Target, a TXK-like tyrosine-protein kinase: MTRYVLDNQYTSSMGSRFPVKWSPPEVLHFNKFSNKSDVWSFGMLMWEVFSEGKTPFENRSNLEVVEEVTQGGRLYRPHRASAHIYNIMYRCWHERPHGRPSFSELLQIIRLITEEETDT

Starting design, a 90-residue minibinder: QYENIDKLSEKEKIILKYDEKLEILAKLEKEGKISKKKASKVANIIYAIKSFIESKDEPFSPKEILLVLMDQVEKLKKEDEEEEEDDDNQ

Backbone model:
């Protein structure tokens, strides 16, 4: 079941760079898209920005990413991200969709952390 | 002359990676592997970050990036509210 989704949508060389590595467990396993799966993808984009363009799960195949994410594996903190910034993206990667912030909640969290990042 | 990416500035390397992501996103949409709606949401964020980085003479600061991200989250929230029921599949 999960393999069919991977084989059908994510098995090309391009698929390994983007949709699988940005997909939460419920998309990878059940193809369940929602606003909360978009929140997960936002967290991945945020990680890439603070990693200055690094590829998430570098040197991992799509199958390895699915296994790692399913078992609770998450990306490490980027060097350019403070612990507070990392906490934002990490919250986007909660295993269950309802445990992730909504975009409304995410906006409030980012606003708060942005004031803490006011050093020059 | 132009043999590899290692001769580019860090800014140029980051921009190149975002251009590559936009190309991948467009191809996935054209192939039907990602919806037009999802592709547009992700592309808009990438465009905003890329435009911000292109407009600066210095490396980004974390605060400046967070401000751009805040704007994009607000737009995503609004777009989701506008599409709640049915949308066009293309």
């Amino acid at each position: 079941m999960t393999r069919y989704v991977l084989d059908n949508q994510y098995t090309s060389s391009m698929g390994s760079r983007f949709p699988v590595k940005w997909s939460p467990p419920e998309v990878l396993h059940f193809n369940k898209f929602s606003n909360k799966s978009d929140v997960w993808s936002f967290g991945m984009l945020m990680w890439e920005v603070f990693s200055e363009g690094k590829t998430p799960f570098e040197n991992r195949s799509n199958l390895e990413v699915v296994e790692e994410v399913t078992q609770g594996g998450r990306l490490y903190r980027p060097h350019r991200a403070s612990a507070h910034i990392y906490n934002i993206m990490y919250r986007c990667w909660h295993e269950r969709p309802h445990g992730r912030p909504s975009f409304s909640e995410l906006l409030q969290i980012i606003r708060l952390i942005t004031e803490e990042e006011t050093d020059t | 002359q132009y043999e590899n990416i290692d001769k580019l500035s860090e800014k140029e390397k980051i921009i190149l990676k975002y251009d590559e992501k936009l190309e991948i996103l467009a191809k996935l949409e054209k192939e039907g592997k990602i919806s037009k709606k999802k592709a547009s949401k992700v592309a808009n964020i990438i465009y905003a970050i890329k435009s911000f980085i292109e407009s600066k003479d210095e490396p980004f600061s974390p605060k400046e990036i967070l401000l751009v991200l805040m704007d994009q989250v607000e737009k995503l929230k609004k777009e989701d509210e506008e599409e709640e029921e049915d949308d066009d599949n293309q």

The target's site has a hydrophobic center, including Phe42, Leu45, Val49, Phe50, Leu107 and Ile110. Around it lie the acidic Asp38, Glu48 and Glu52 and the rings of Phe18, Pro19 and Trp22. Three binder helices cover this surface. All structures and outcomes here are computed predictions about the interface, not measurements.

Q: Do K21E, K33F, I45V and L69F confer improved recognition of the target? Binder Lys21 meets target Phe18 and salt-bridges Glu48, while binder Lys33, Ile45 and Leu69 respectively graze target Gln9, touch Leu45 and rest on Phe42.

A: Yes, predicted recognition improves greatly, and this becomes the running best. Binder Phe69 spans target Phe42, Met46, Val49 and Phe50, and binder Val45 keeps its partner. Binder Glu21 meets target Lys21 and Trp22, though close to the like-charged Glu48, and binder Phe33 touches target Arg17. Fuller hydrophobic packing plausibly helps, but no substitution is tested alone.

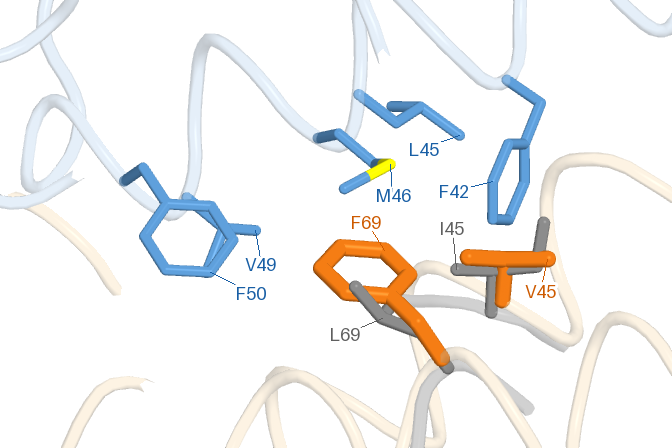
L69F and I45V beside target Phe42, Leu45 and Val49, with old side chains gray, new ones orange and target residues blue. Here and below, any dashes link polar atoms that lie close in one sampled model; some don't hold up in repeat predictions, and the text doesn't count them.

Q: Is binding stronger or weaker with I65Y, L66T, L67N and F69W? Binder Ile65, Leu66, Leu67 and Phe69, on helix 3, together cover target Phe42, Met46, Val49, Phe50, Ile85 and Thr114.

A: Much weaker, by prediction, with no reliable placement of the binder. Two bulkier rings may crowd the center while two polar side chains replace useful leucines.

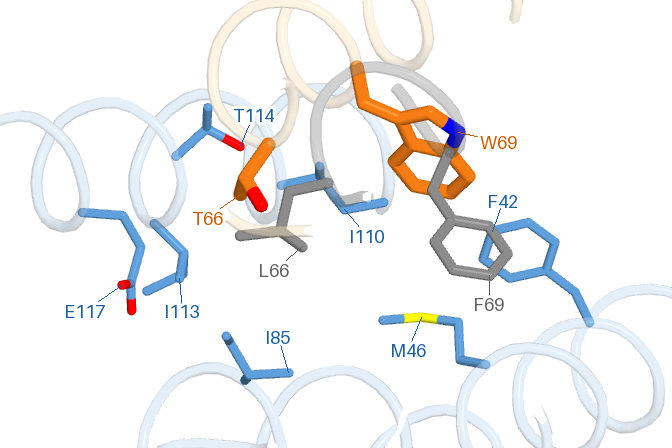
F69W and L66T, overlaid on the earlier pose, near target Phe42, Met46 and Ile110.

Q: Would you estimate that V73A strengthens, weakens or preserves binding? On helix 3, binder Val73 contacts target Phe42, Phe103, Leu106 and Leu107.

A: Strengthens, by this estimate, so V73A joins the running best. Binder Ala73 retains only target Phe42 and Leu107, while binder Tyr18 gains a hydrogen bond to target Glu48. The smaller side chain may let the helices settle more comfortably.

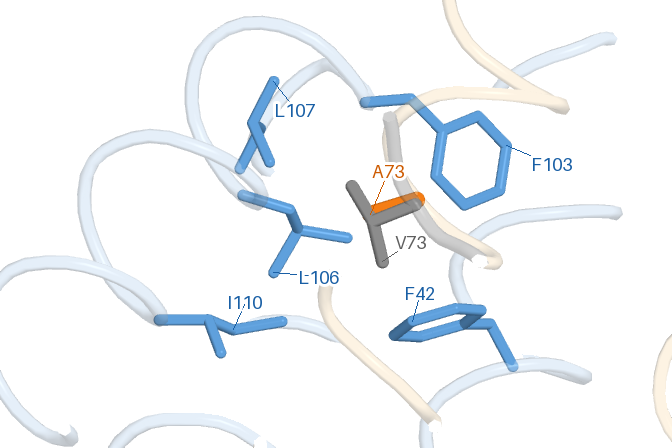
V73A among target Phe42, Phe103 and Leu107.

Q: Are L66V, F69Y, K77H and D80N worth making? Binder Leu66 and Phe69 cover the hydrophobic center, while binder Lys77 meets target Phe103 and Ser104, and binder Asp80 meets target Asn35 near Asp38.

A: Probably not; binding is predicted to fall sharply. No dependable complex emerges. Valine may underfill its space, and tyrosine may bury a hydroxyl without a partner.

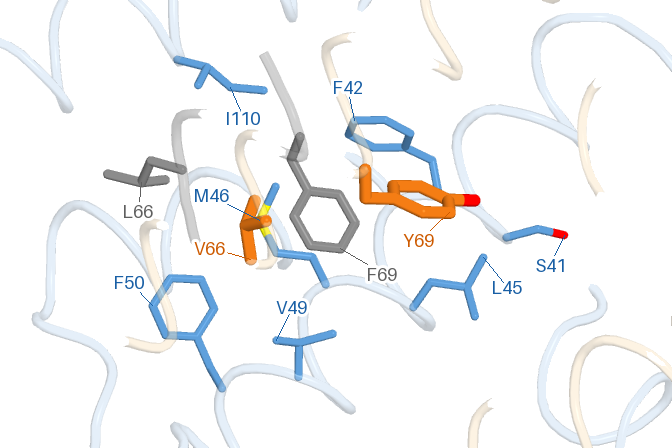
L66V and F69Y, overlaid on the earlier pose, near target Phe42, Met46 and Phe50.

Q: Do F33L, M70L, D80F and E83D improve on the running best? Binder Met70 contacts target Ile110, Arg111 and Thr114. Binder Asp80 touches target Asn35, which binder Glu83 grazes, and binder Phe33 brushes the target's own Phe33.

A: No, they are a predicted step backward. Binder Leu70 trades target Thr114 for Leu107, and binder Phe80 reaches target Asp38 and Phe103. Binder Leu33 and Asp83 find no stable partners, and Tyr18 loses its hydrogen bond. These changes reveal no single cause.

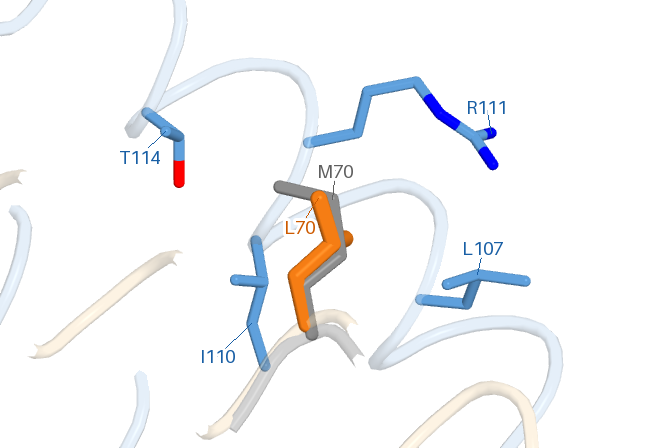
M70L beside target Leu107, Ile110, Arg111 and Thr114.

Q: Does E31D improve or worsen binding? Binder Glu31, on helix 1, has no lasting target contact.

A: Neither; it looks neutral in the prediction and is not kept. Binder Asp31 merely grazes target Tyr10, so shortening this acid probably disturbs little.

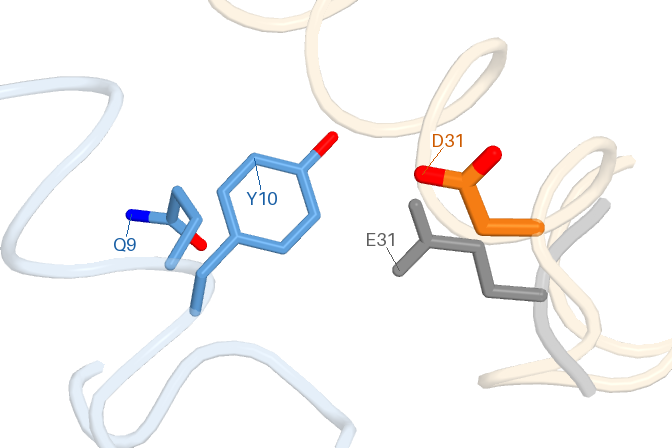
E31D near target Gln9 and Tyr10.

Q: Do E31R, K38R, I49E and A73I improve recognition? Binder Glu31 is unengaged, and binder Lys38 meets target Phe33, Asp38 and Ser41. Binder Ile49 touches target Leu45 and Val49, and binder Ala73 touches target Phe42 and Leu107.

A: No, predicted recognition worsens greatly, leaving the binder's position uncertain. Likely liabilities are a charge against hydrophobic surface at binder position 49 and added bulk at 73, where alanine already outperforms valine.

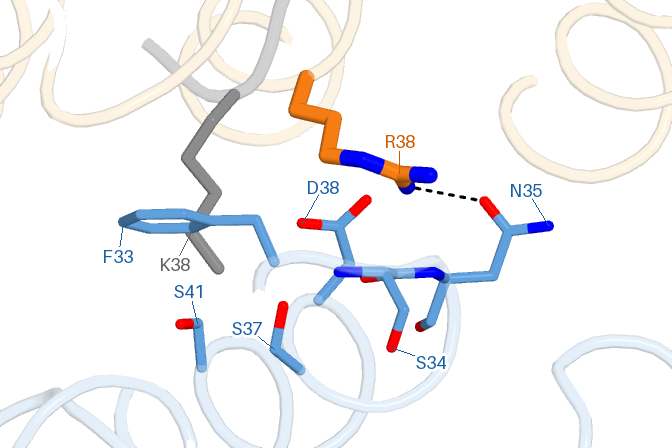
K38R near target Phe33, Asp38 and Ser41.

Q: Which word fits binding with K13R, stronger or weaker? Binder Lys13, on helix 1, has no regular target partner.

A: Neither; predicted binding is about equal, and the running best stands. Binder Arg13 gains a salt bridge and a backbone hydrogen bond with target Glu52, but binder Lys17 and Tyr18 lose their bonds to target Glu48. The changes may cancel.

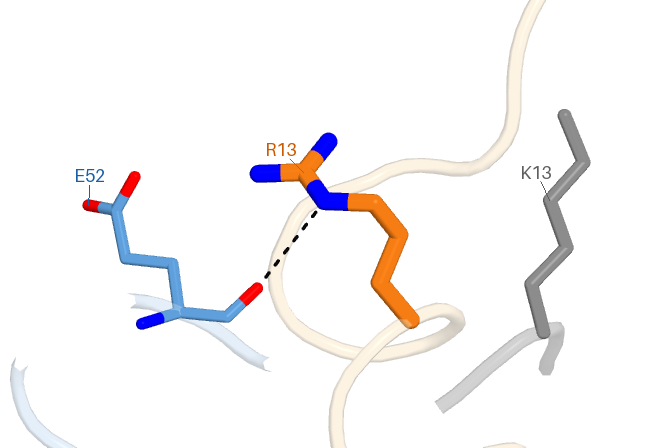
K13R beside target Glu52.

Q: What is your estimate for I24Y, L25M, L66V and K77Y: is binding strengthened, weakened or preserved? Binder Ile24 grazes target Pro19, and binder Leu25 touches target Phe18. Binder Leu66 nestles around target Ile85 and Ile110, and binder Lys77 meets target Phe103 and Ser104.

A: Greatly weakened, by this estimate, with no trustworthy pose. L66V again accompanies a large loss, which suggests that leucine's reach matters, although the other substitutions could be responsible.

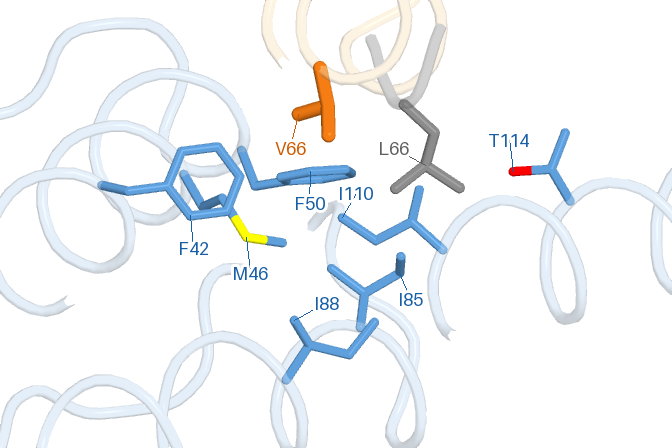
L66V among target Phe50, Ile85, Ile110 and Thr114.

Q: How about I65Q, is it worth it? Binder Ile65, on helix 3, rests against target Val49 and Phe50.

A: Probably not; a large fall in binding is predicted. Binder Gln65 touches both residues and even hydrogen-bonds to the backbone of target Val49. That bond apparently cannot repay the cost of stripping water from an amide and placing it against nonpolar side chains.

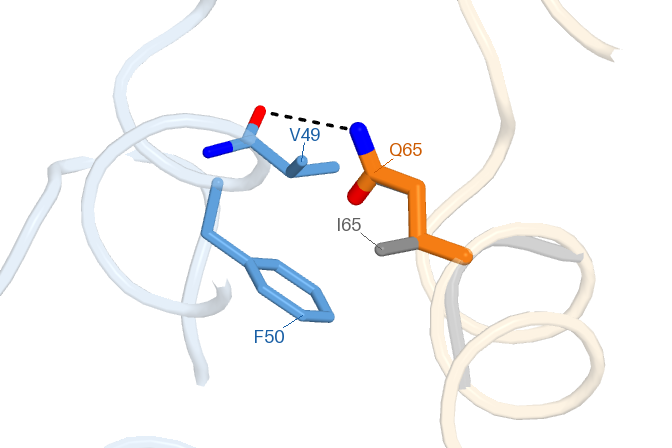
I65Q beside target Val49 and Phe50.

Q: Is the E21S, K27E, I34Y and S61D variant an improvement over the running best? Binder Glu21 touches target Trp22, while binder Lys27 is free. In the loops, binder Ile34 meets target Phe33, and binder Ser61 brushes target Arg80.

A: No, modelled binding takes a step backward. Binder Glu27 contacts target Met14 and salt-bridges Arg17, and binder Tyr34 keeps its partner, but binder Ser21 and Asp61 disengage. Lost packing on target Trp22 and Phe18 may outweigh the new charge pair.

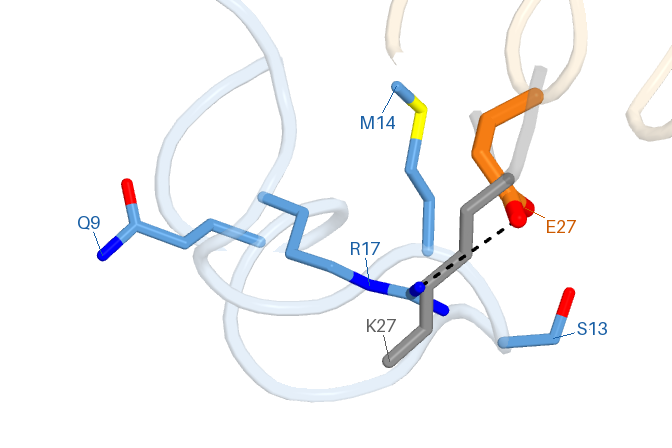
K27E near target Met14 and Arg17.

Q: Can you tell whether E21I, E31N, F33M and V42I improve or worsen binding? Binder Glu21 and Val42 touch target Trp22, the latter also Phe18. Binder Glu31 is free, and binder Phe33 skims target Phe33.

A: They worsen it, in the prediction. Binder Ile21 keeps target Trp22, but binder Ile42 loses it, and binder Asn31 and Met33 make no lasting contact. Removing the like charge beside target Glu48 seems insufficient to offset the disturbed packing.

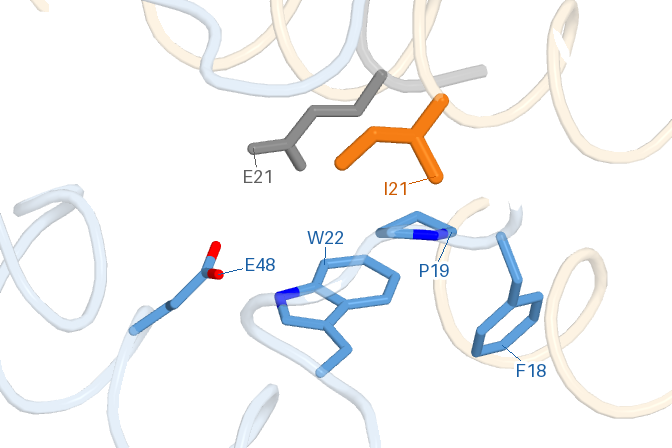
E21I near target Phe18, Trp22 and Glu48.

Q: Do L28F, K41Y, I49L and E84D confer better recognition? Binder Leu28 touches target Tyr10 and Pro19, and binder Lys41 salt-bridges target Asp38. Binder Ile49 covers target Leu45 and Val49, while binder Glu84 is unengaged.

A: No, computed recognition worsens sharply. Binder Phe28 meets target Phe18 and Pro19, and binder Asp84 stays free. Binder Tyr41 swaps the salt bridge for a bond to the target's backbone, and binder Leu49 loses target Leu45. Both losses plausibly contribute.

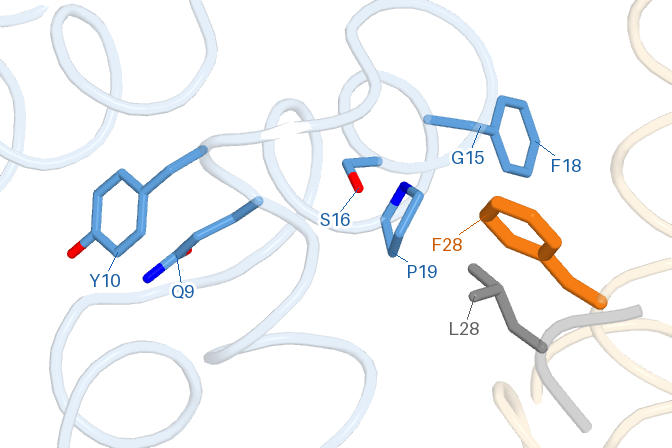
L28F near target Tyr10, Phe18 and Pro19.

Q: Stronger or weaker: which describes binding with K17T, I24L, E74L and L76Q? Binder Lys17 salt-bridges target Glu48, and binder Ile24 brushes target Pro19. Binder Glu74 meets target Leu107, and binder Leu76 meets target Phe42 and Phe103.

A: Far weaker, as modelled, with no convincing bound arrangement. Removing a charge pair and setting glutamine against two aromatic rings are both possible causes.

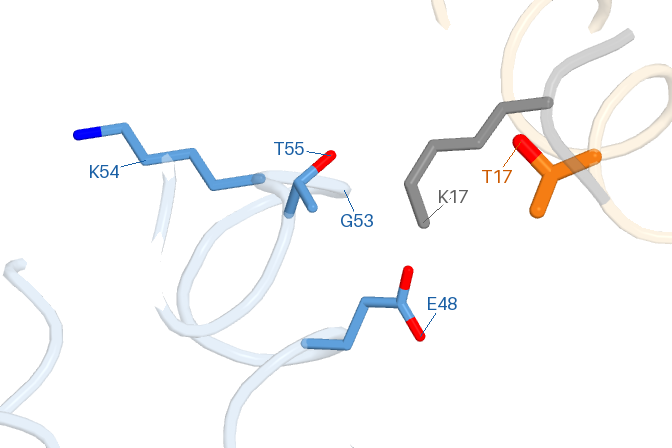
K17T near target Glu48, Gly53 and Thr55.

Q: By your best estimate, do E10M, I24M, K38R and K77A strengthen, weaken or preserve binding? Binder Glu10 is free, and binder Ile24 grazes target Pro19. Binder Lys38 meets target Phe33, Asp38 and Ser41, and binder Lys77 touches target Phe103 and Ser104.

A: They strengthen it, by this estimate, and all enter the running best. Binder Met10 reaches target Glu52, and binder Met24 lies against target Pro19 and Trp22. Binder Arg38 keeps the salt bridge to target Asp38 and hydrogen-bonds to Asn35 and the Ser34 backbone, while binder Ala77 retains both partners. Better engagement of the rim may explain the gain, though the credit cannot be divided.

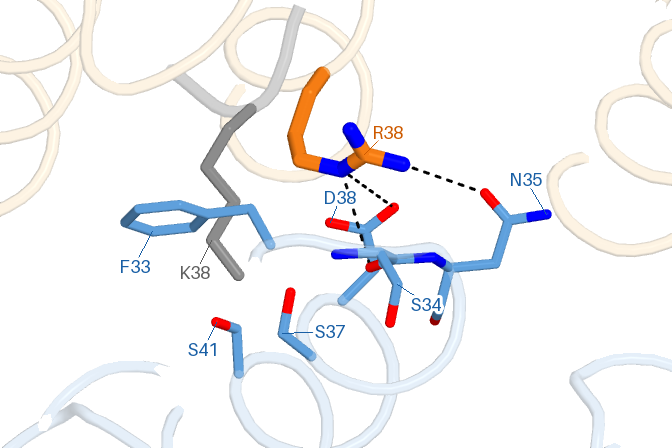
K38R beside target Ser34, Asn35 and Asp38.

Q: Is V42M worth making? Binder Val42, on helix 2, now touches target Ser41.

A: Not for binding; little change is expected, so valine stays. Binder Met42 contacts target Asp38 instead, and small gains and losses elsewhere seem to balance.

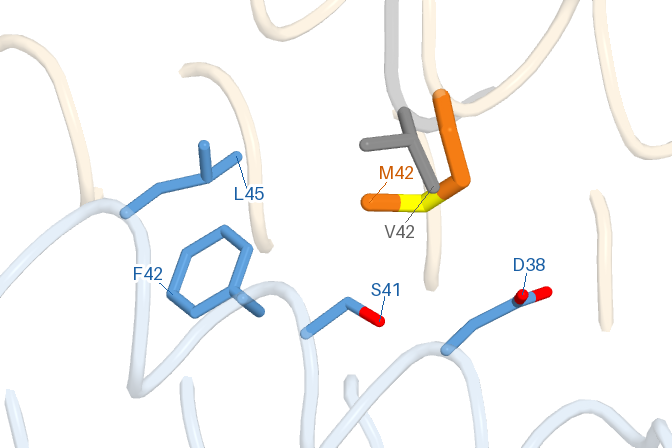
V42M near target Asp38 and Ser41.

Q: Are K41R, F60H, L66F and L76A an improvement over the running best? Binder Lys41 bonds with target Asn35 and Asp38, and binder Phe60, in a loop, touches target Val49. Binder Leu66 meets target Ile85, Ile110 and Thr114, and binder Leu76 meets target Phe42 and Phe103.

A: No, they are a large predicted step backward. Binder Arg41 keeps the salt bridge, the backbone of binder His60 bonds to target Arg80, and binder Phe66 adds target Met46, Ile88 and Ile113. Binder Ala76 loses target Phe42. The ring's extra contacts may reflect crowding, and alanine may leave a gap.

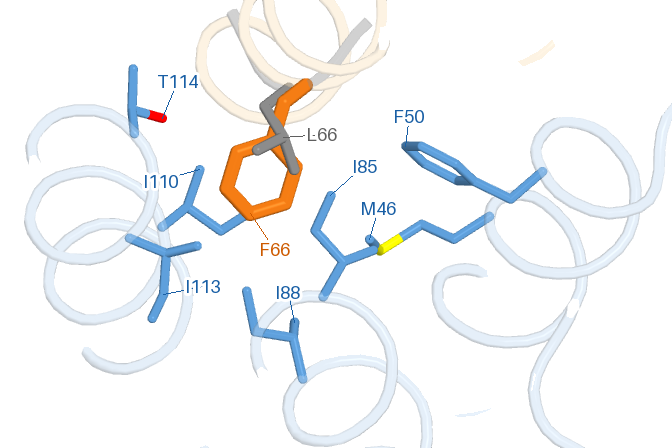
L66F among target Met46, Ile85, Ile88 and Ile110.

The overall best carries E10M, K21E, I24M, K33F, K38R, I45V, L69F, V73A and K77A, and is predicted to bind far better than the start.

Its sequence: QYENIDKLSMKEKIILKYDEELEMLAKLEKEGFISKKRASKVANVIYAIKSFIESKDEPFSPKEILLVFMDQAEKLAKEDEEEEEDDDNQ

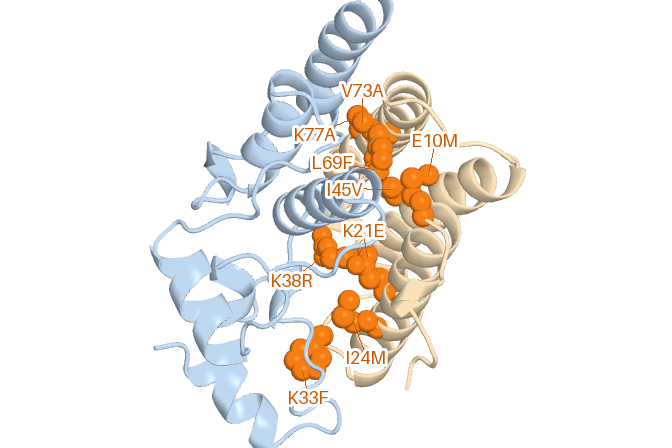
The whole final complex, with the target pale blue, the binder pale orange and side chains that differ from the start as orange spheres.

The predictions favor a binder whose helix 3 offers a closely fitted nonpolar face: Ile65, Leu66, Phe69 and Leu76, with a small Ala73. The evidence is clearest at 65 and 73, each changed alone. Grouped substitutions also suggest keeping binder position 49 hydrophobic and positions 38 and 41 positively charged, opposite target Asp38. Binder positions 21 and 24 appear to suit side chains long enough to reach target Trp22.

The predictions disfavor polar groups in the hydrophobic center and, less certainly, shrinking or enlarging binder Leu66. An added hydrogen bond or salt bridge does not by itself bring a predicted gain, so weigh each against the packing and bonds it displaces.